Designing a minibinder against a gamma carbonic anhydrase family protein

The starting design is a 66-residue minibinder that lays one of its strands alongside a strand of its target, a gamma carbonic anhydrase family protein from Thermus scotoductus. Nothing here comes from an assay: structures and effects on binding alike are a model's predictions.

Target: GEGASIWFAAVVRGDLERVVIGPGSNVQDGAVLHADPGFPCLLGAGVTVGHRAVVHGAVVPPGMEIPEGALALGVPARVKGPAEPPGNAPRYRALAERYRKGLLAMDLPRRYRLTLRGQDALNPFSELHLHLKRTRKEALEALRRASQGFPLALEEALPLVEEGFLAPE

Starting design: MSEVDVETDNGVLEIRFRAPGMTAVIEQQGDLITLRFFSADESATLVISEEELAKPRRYRVVLEPS

Backbone model:
């Protein structure tokens, strides 16, 4: 990303998948960003991916620091396995902070697919729909836009992916 | 031939692989970002400056036998 120190990353993709690196992100030597079909690898602004770390089909929130040698999975990304940040983590965090001035890259809208649960949420006769209509009308509006092929901002989509209503496209 | 779409805008780098089994190696040297793409016996290289990364740009990269 803009003003970031990107030294090396290898990307292995399946069918019709994408990798996104937000501004100010620092992807260090030996780091690997893997995207699986249906699970793009998305890095927010100011993310640090440590030496030899692996990010696999994950959506990494802005500012997240993935330690050297760690495996990060999921939406939102979670570090799996031993997370022993060496003395390098503060250094890389400082670099990412300096370059975070790049705007809002992970705020750019992306397309998501509805899961079966997401489809049920849009069924006007389901209990799930009625519950969301009373308590989270904005979530229903987002699911409807996704069903129509409109992109969603990451901030809007993340909770819905986490709750199983959406999957990355 | 394998293809890769690359888009930039406002510091975002997006790489969309149009075929299975593709790999990209990304390296920065100074203000230049080199993207090396590989698929089977094909490859291609795209070099982007930090200035270009800041602007809305779209690249269609077609891999060639190497």
């Amino acid at each position: 990303g803009e003003g970031a120190s990107i030294w090396f990353a290898a990307v292995v993709r399946g069918d019709l998948e994408r990798v996104v690196i937000g501004p100010g992100s620092n992807v260090q030597d030996g780091a690997v960003l893997h995207a699986d079909p249906g699970f793009p690898c998305l890095l927010g602004a100011g993310v640090t991916v440590g030496h030899r770390a692996v990010v696999h089909g994950a959506v990494v929130p802005p500012g997240m620091e993935i330690p050297e040698g760690a495996l990060a999975l999921g939406v939102p990304a979670r570090v799996k396995g031993p997370a022993e940040p060496p003395g390098n983590a503060p250094r890389y965090r400082a670099l990412a902070e300096r370059y975070r001035k790049g705007l809002l890259a992970m705020d750019l809208p992306r397309r998501y697919r509805l899961t079966l649960r997401g489809q049920d949420a849009l069924n006007p006769f389901s209990e799930l729909h009625l519950h969301l209509k009373r308590t989270r009308k904005e979530a229903l509006e987002a699911l409807r836009r996704a069903s129509q092929g409109f992109p969603l901002a990451l901030e809007e989509a993340l909770p819905l992916v986490e709750e199983g209503f959406l999957a990355p496209e | 031939m394998s293809e890769v779409d690359v888009e930039t805008d406002n510091g975002v780098l997006e790489i969309r692989f149009r075929a299975p089994g593709m790999t990209a190696v990304i390296e920065q040297q100074g203000d230049l970002i080199t993207l090396r793409f590989f698929s089977a016996d094909e490859s291609a290289t795209l070099v982007i400056s930090e200035e270009e990364l800041a602007k809305p740009r779209r690249y269609r990269v077609v891999l060639e036998p190497s």

On the binder's second strand, Leu13, Ile15 and Phe17 make backbone hydrogen bonds with target Ile21, Val19 and Glu17, respectively. Binder Glu14 rests against target Arg18 and Val20, and binder Arg16 lies against the same arginine despite their like charges. From the third strand, binder Gln28 touches target Ile6 and hydrogen-bonds to its backbone.

Problem. The first candidate is p.Ile15Lys + p.Ile26Glu. Binder Ile15 pairs with target Val19, while binder Ile26 grazes target Trp7, Phe8, Ala9 and Ile21. What do charges do here?

Solution. The pair is expected to hurt badly, and the model cannot place the binder reliably. Charges probably suit these nonpolar surroundings poorly, though neither edit can be blamed alone.

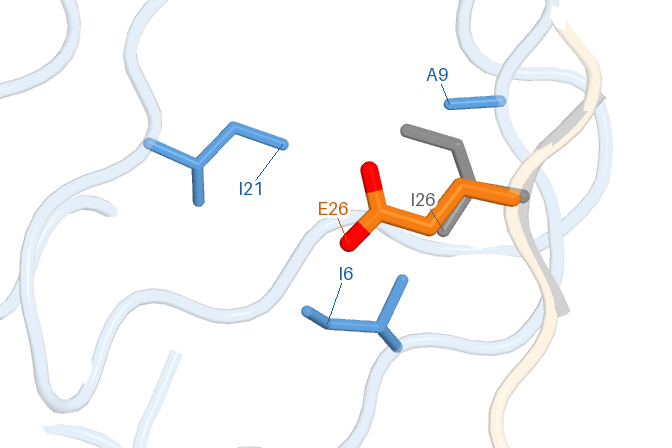
The p.Ile26Glu edit near target Ile6, Ala9 and Ile21, with the old side chain gray, the new one orange and target residues blue. The close-ups each come from a single predicted structure, whose polar contacts are dashed; a bond that most other predictions lack is treated as absent in the text.

Problem. Binder Ala24, on the third strand, brushes target Ala10 and Val11. How does p.Ala24Ile fare?

Solution. It underperforms the start in silico, with no dependable pose. Isoleucine branches right beside the backbone, which may keep the strands apart.

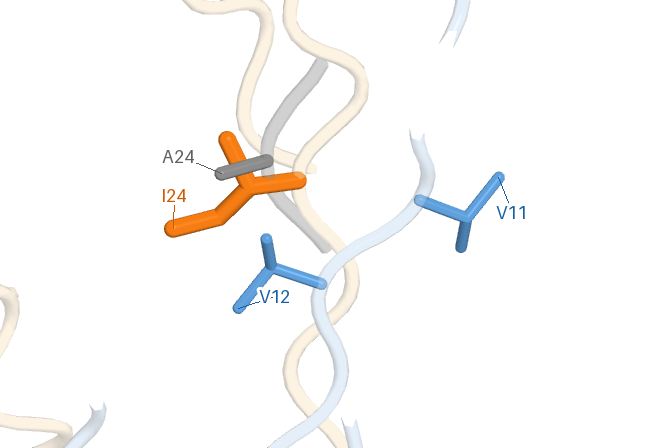
The p.Ala24Ile edit beside target Val11 and Val12.

Problem. Binder Glu14 lies against target Arg18 and Val20. What follows from the large ring of p.Glu14Trp?

Solution. The edit is predicted to diminish binding. Tryptophan touches the same residues, but the binder shifts and its Gln28 stops packing against target Ile6. Losing a negative charge beside the arginine may contribute.

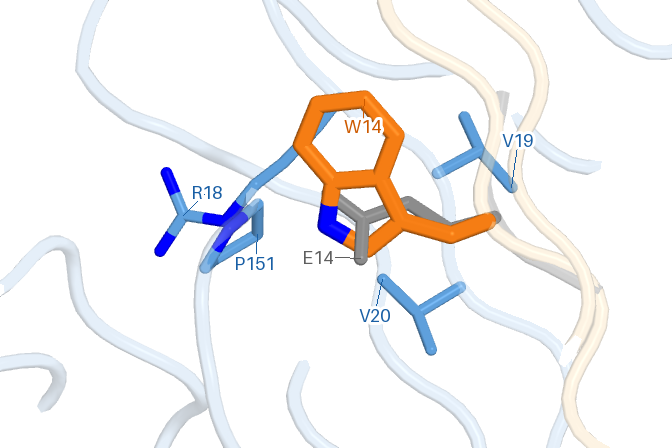
The p.Glu14Trp edit with target Arg18, Val19, Val20 and Pro151.

Problem. Binder Met22 only just reaches target Val12 and Arg13. What about p.Met22Phe?

Solution. This is predicted to be harmful, and the binder's placement becomes uncertain. A rigid ring may fit less easily than flexible methionine, but such faint contacts do not settle the cause.

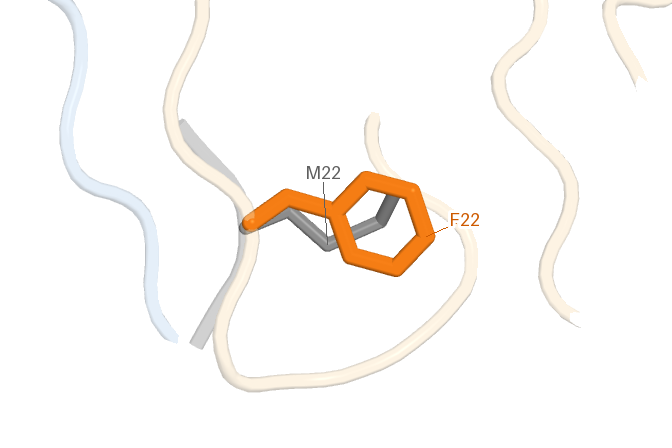
The p.Met22Phe edit, with no target residue near enough to draw.

Problem. The next candidate, p.Ala24Gln, replaces the alanine that skims target Ala10 and Val11. Does a long polar side chain matter?

Solution. It is predicted to be harmless, about level with the start, and is not kept. Binder Gln24 touches target Val12 and bonds to its backbone, while binder Glu14 loses its packing against target Arg18. Gain and loss may cancel.

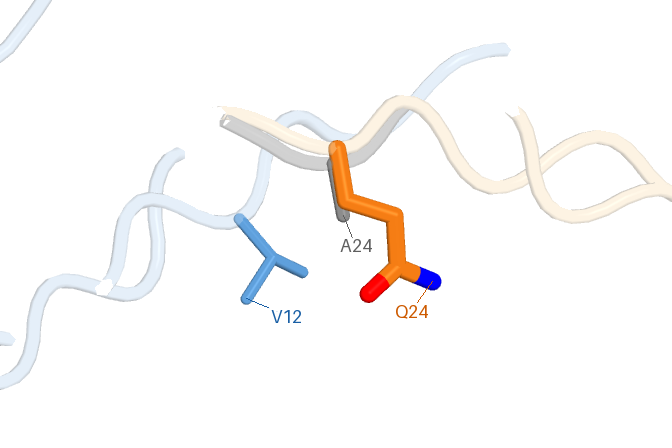
The p.Ala24Gln edit beside target Val12.

Problem. Binder Leu13 both pairs with target Ile21 and leans on it. What does p.Leu13Asp do?

Solution. It is predicted to diminish binding sharply, and no credible pose emerges. A short, charged side chain presumably cannot replace leucine's hydrophobic contact.

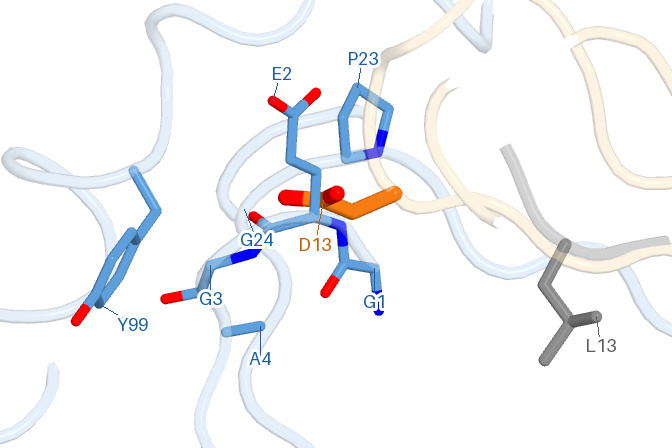
The p.Leu13Asp edit near target Glu2, Ala4, Pro23 and Tyr99.

Problem. Binder Phe17 pairs with target Glu17, while Glu50, in the binder's helix, has no steady partner on the target. How does p.Phe17Trp + p.Glu50Trp compare with the start?

Solution. The candidate underperforms in silico. Binder Trp17 keeps the backbone bond and covers target Val12, Arg13 and Gly14, while binder Trp50 grazes target Ser5 and Trp7. Binder Val25 gains contact with target Ala9, but binder Gln28 loses its packing on target Ile6. These changes do not show which edit is responsible.

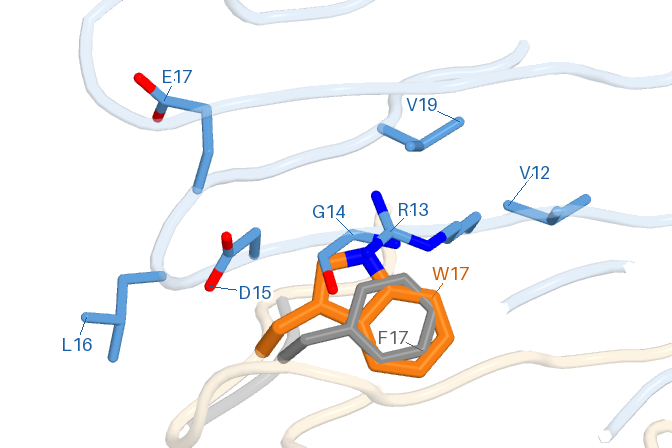
The p.Phe17Trp edit with target Val12 through Glu17, and Val19.

Problem. Binder Gly21 sits in a loop without lasting target contact, and binder Ala24 lightly touches target Ala10 and Val11. What comes of p.Gly21Glu + p.Ala24Gly?

Solution. Together they are predicted to boost binding greatly, and both carry forward in the best design so far. Binder Glu21 and Gly24 form backbone hydrogen bonds with target Gly14 and Val12, respectively. Glycine may let the third strand draw close enough to pair, but the credit belongs to the edits jointly.

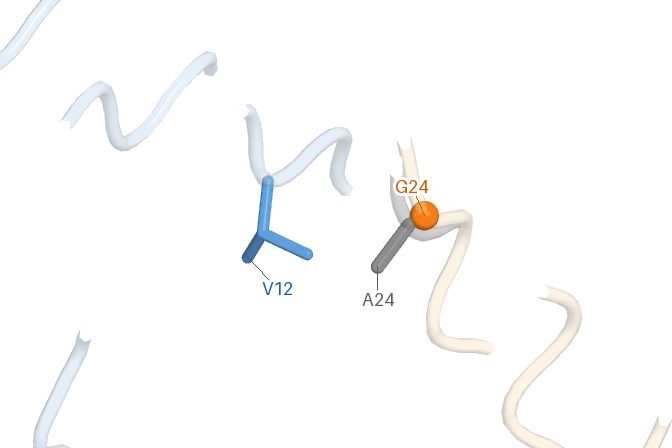
The p.Ala24Gly edit beside target Val12.

Problem. In this design, binder Phe17 lies on target Val12, Arg13 and Gly14 and still pairs with target Glu17. What does p.Phe17Trp do alone?

Solution. It is expected to hurt. Tryptophan keeps the same contacts, so they offer no explanation; perhaps phenylalanine already fills the space.

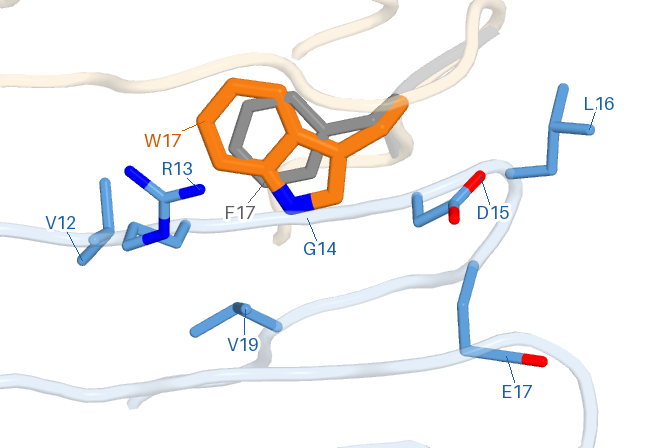
The p.Phe17Trp edit among target Val12, Arg13, Gly14 and Glu17.

Problem. Binder Ile26 now shares a backbone bond with target Ala10 and presses on target Val12. Does its isomer, in p.Ile26Leu, behave differently?

Solution. Leucine outperforms isoleucine in silico and joins the best design so far. Both contacts remain, and binder Glu14 gains a salt bridge with target Arg18. Moving the branch away from the backbone may let the strands settle better.

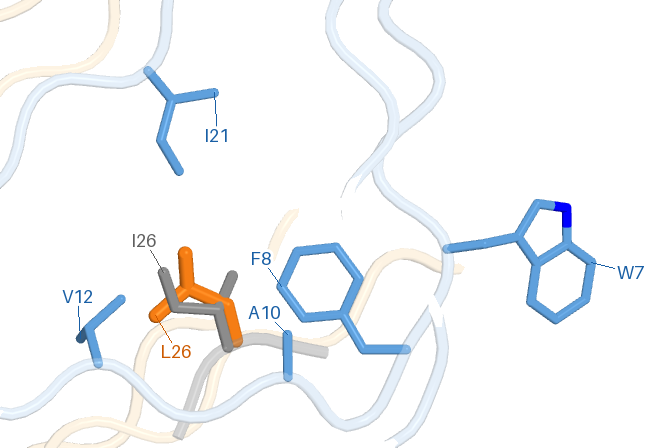
The p.Ile26Leu edit with target Trp7, Phe8, Ala10, Val12 and Ile21.

Problem. Binder Leu13 still rests on target Ile21, and binder Glu27 skims target Phe8 and Ala9. What is the effect of p.Leu13Glu + p.Glu27Asp?

Solution. The combination is predicted to be very harmful, leaving no trustworthy pose. Charge at binder position 13 is a plausible cause, given the earlier aspartate, but the second edit may contribute.

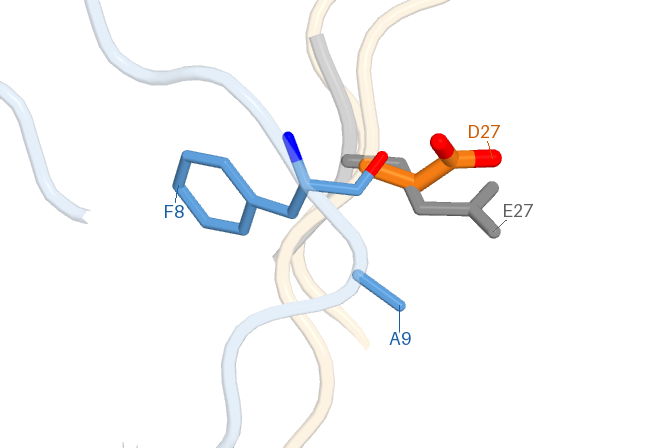
The p.Glu27Asp edit near target Phe8 and Ala9.

Problem. Binder Gly24 bonds to the backbone of target Val12. What happens with p.Gly24Val?

Solution. It underperforms by a wide margin in silico. The bond survives, but the pose moves and binder Glu14 no longer rests on target Arg18. Since isoleucine also fares poorly here while glutamine is tolerated, branching beside the backbone seems more troublesome than size alone.

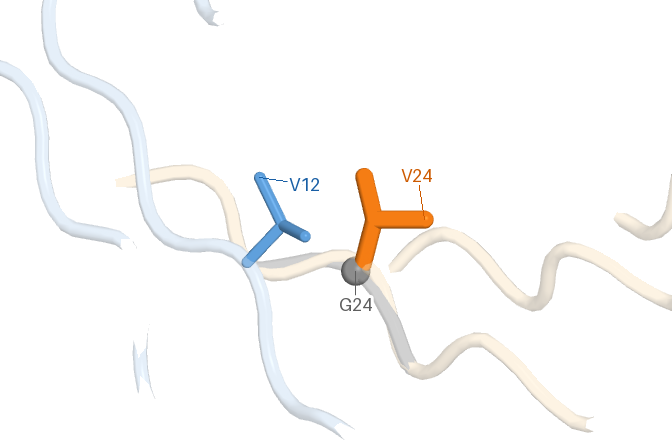
The p.Gly24Val edit beside target Val12.

Problem. Pro20, in a binder loop, sits against target Leu16. How does p.Pro20Arg turn out?

Solution. It is expected to hurt severely. Arginine touches target Asp15 and Leu16, and binder Val12 meets target Pro23, while binder Glu14 loses its packing against target Arg18. Proline's rigidity may shape the loop in a way that added contacts cannot replace.

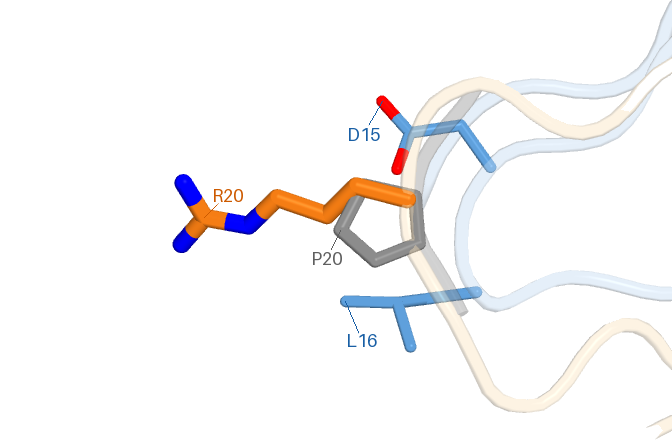
The p.Pro20Arg edit with target Asp15 and Leu16.

Problem. With p.Leu13Lys, a positive side chain replaces the leucine lying on target Ile21. Does the sign of the charge matter?

Solution. Apparently not: lysine too is predicted to diminish binding drastically, and no reliable placement is found. The position most likely needs hydrophobic packing.

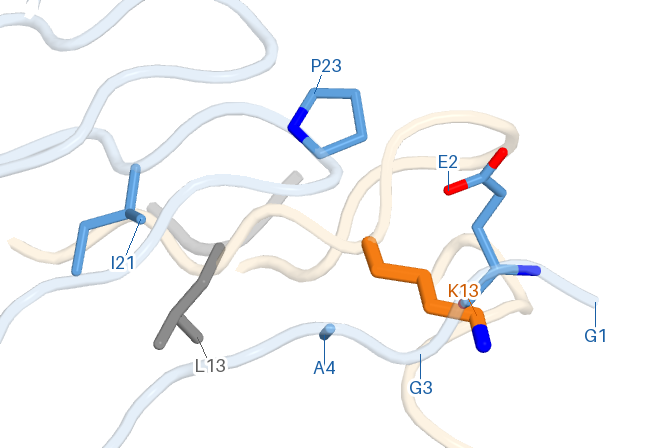
The p.Leu13Lys edit near target Glu2, Ile21 and Pro23.

Problem. Binder Leu26 pairs with target Ala10 and touches target Val12. What does p.Leu26Val bring?

Solution. Valine is predicted to be harmful. Both contacts persist, but the salt bridge from binder Glu14 to target Arg18 disappears. Valine shares isoleucine's early branch, suggesting that leucine's shape fits better.

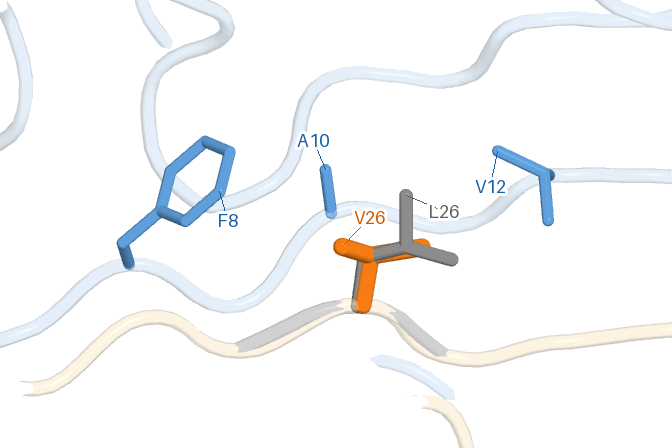
The p.Leu26Val edit with target Phe8, Ala10 and Val12.

Problem. Binder Glu27 makes only glancing contact with target Phe8 and Ala9. Where does p.Glu27Thr lead?

Solution. The edit is expected to help, and it is kept. Threonine nestles against target Phe8, Ala9 and, on a helix, Leu103. A compact, uncharged residue that favors strands probably suits this nonpolar patch better than an acid.

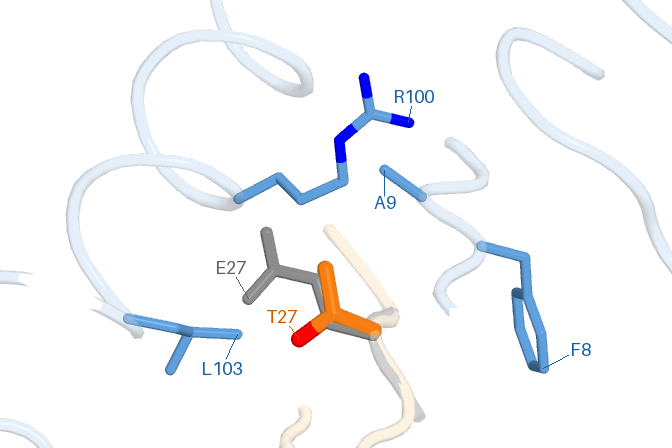
The p.Glu27Thr edit with target Phe8, Ala9, Arg100 and Leu103.

The best design overall carries p.Gly21Glu + p.Ala24Gly + p.Ile26Leu + p.Glu27Thr. It far outperforms the start in silico, and its interface is modelled with confidence.

Final design: MSEVDVETDNGVLEIRFRAPEMTGVLTQQGDLITLRFFSADESATLVISEEELAKPRRYRVVLEPS

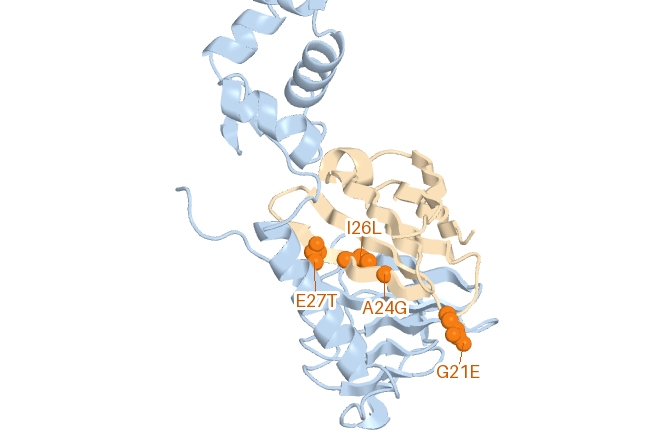
The whole final complex, with the target pale blue, the binder pale orange and side chains that differ from the start as orange spheres.

The predictions favor a binder that pairs two strands with this target. Binder positions 13, 15 and 17 bond to the backbone of target Ile21, Val19 and Glu17, while positions 22, 24 and 26 do likewise with target Gly14, Val12 and Ala10. Binder Val25, Thr27, Thr34, Arg36 and Phe38 cover the target helix bearing Leu95, Tyr99 and Leu103, though of these only position 27 is varied here.

On the binder, the predictions favor hydrophobic leucine at 13 and 26, glutamate over tryptophan at 14, phenylalanine at 17, proline at 20 and small, neutral threonine at 27, along with glycine at 24 in company with glutamate at 21. They disfavor charge at 13, charges at 15 and 26 together, bulkier aromatic residues at 14, 17 and 22, and branching beside the backbone at 24 and 26.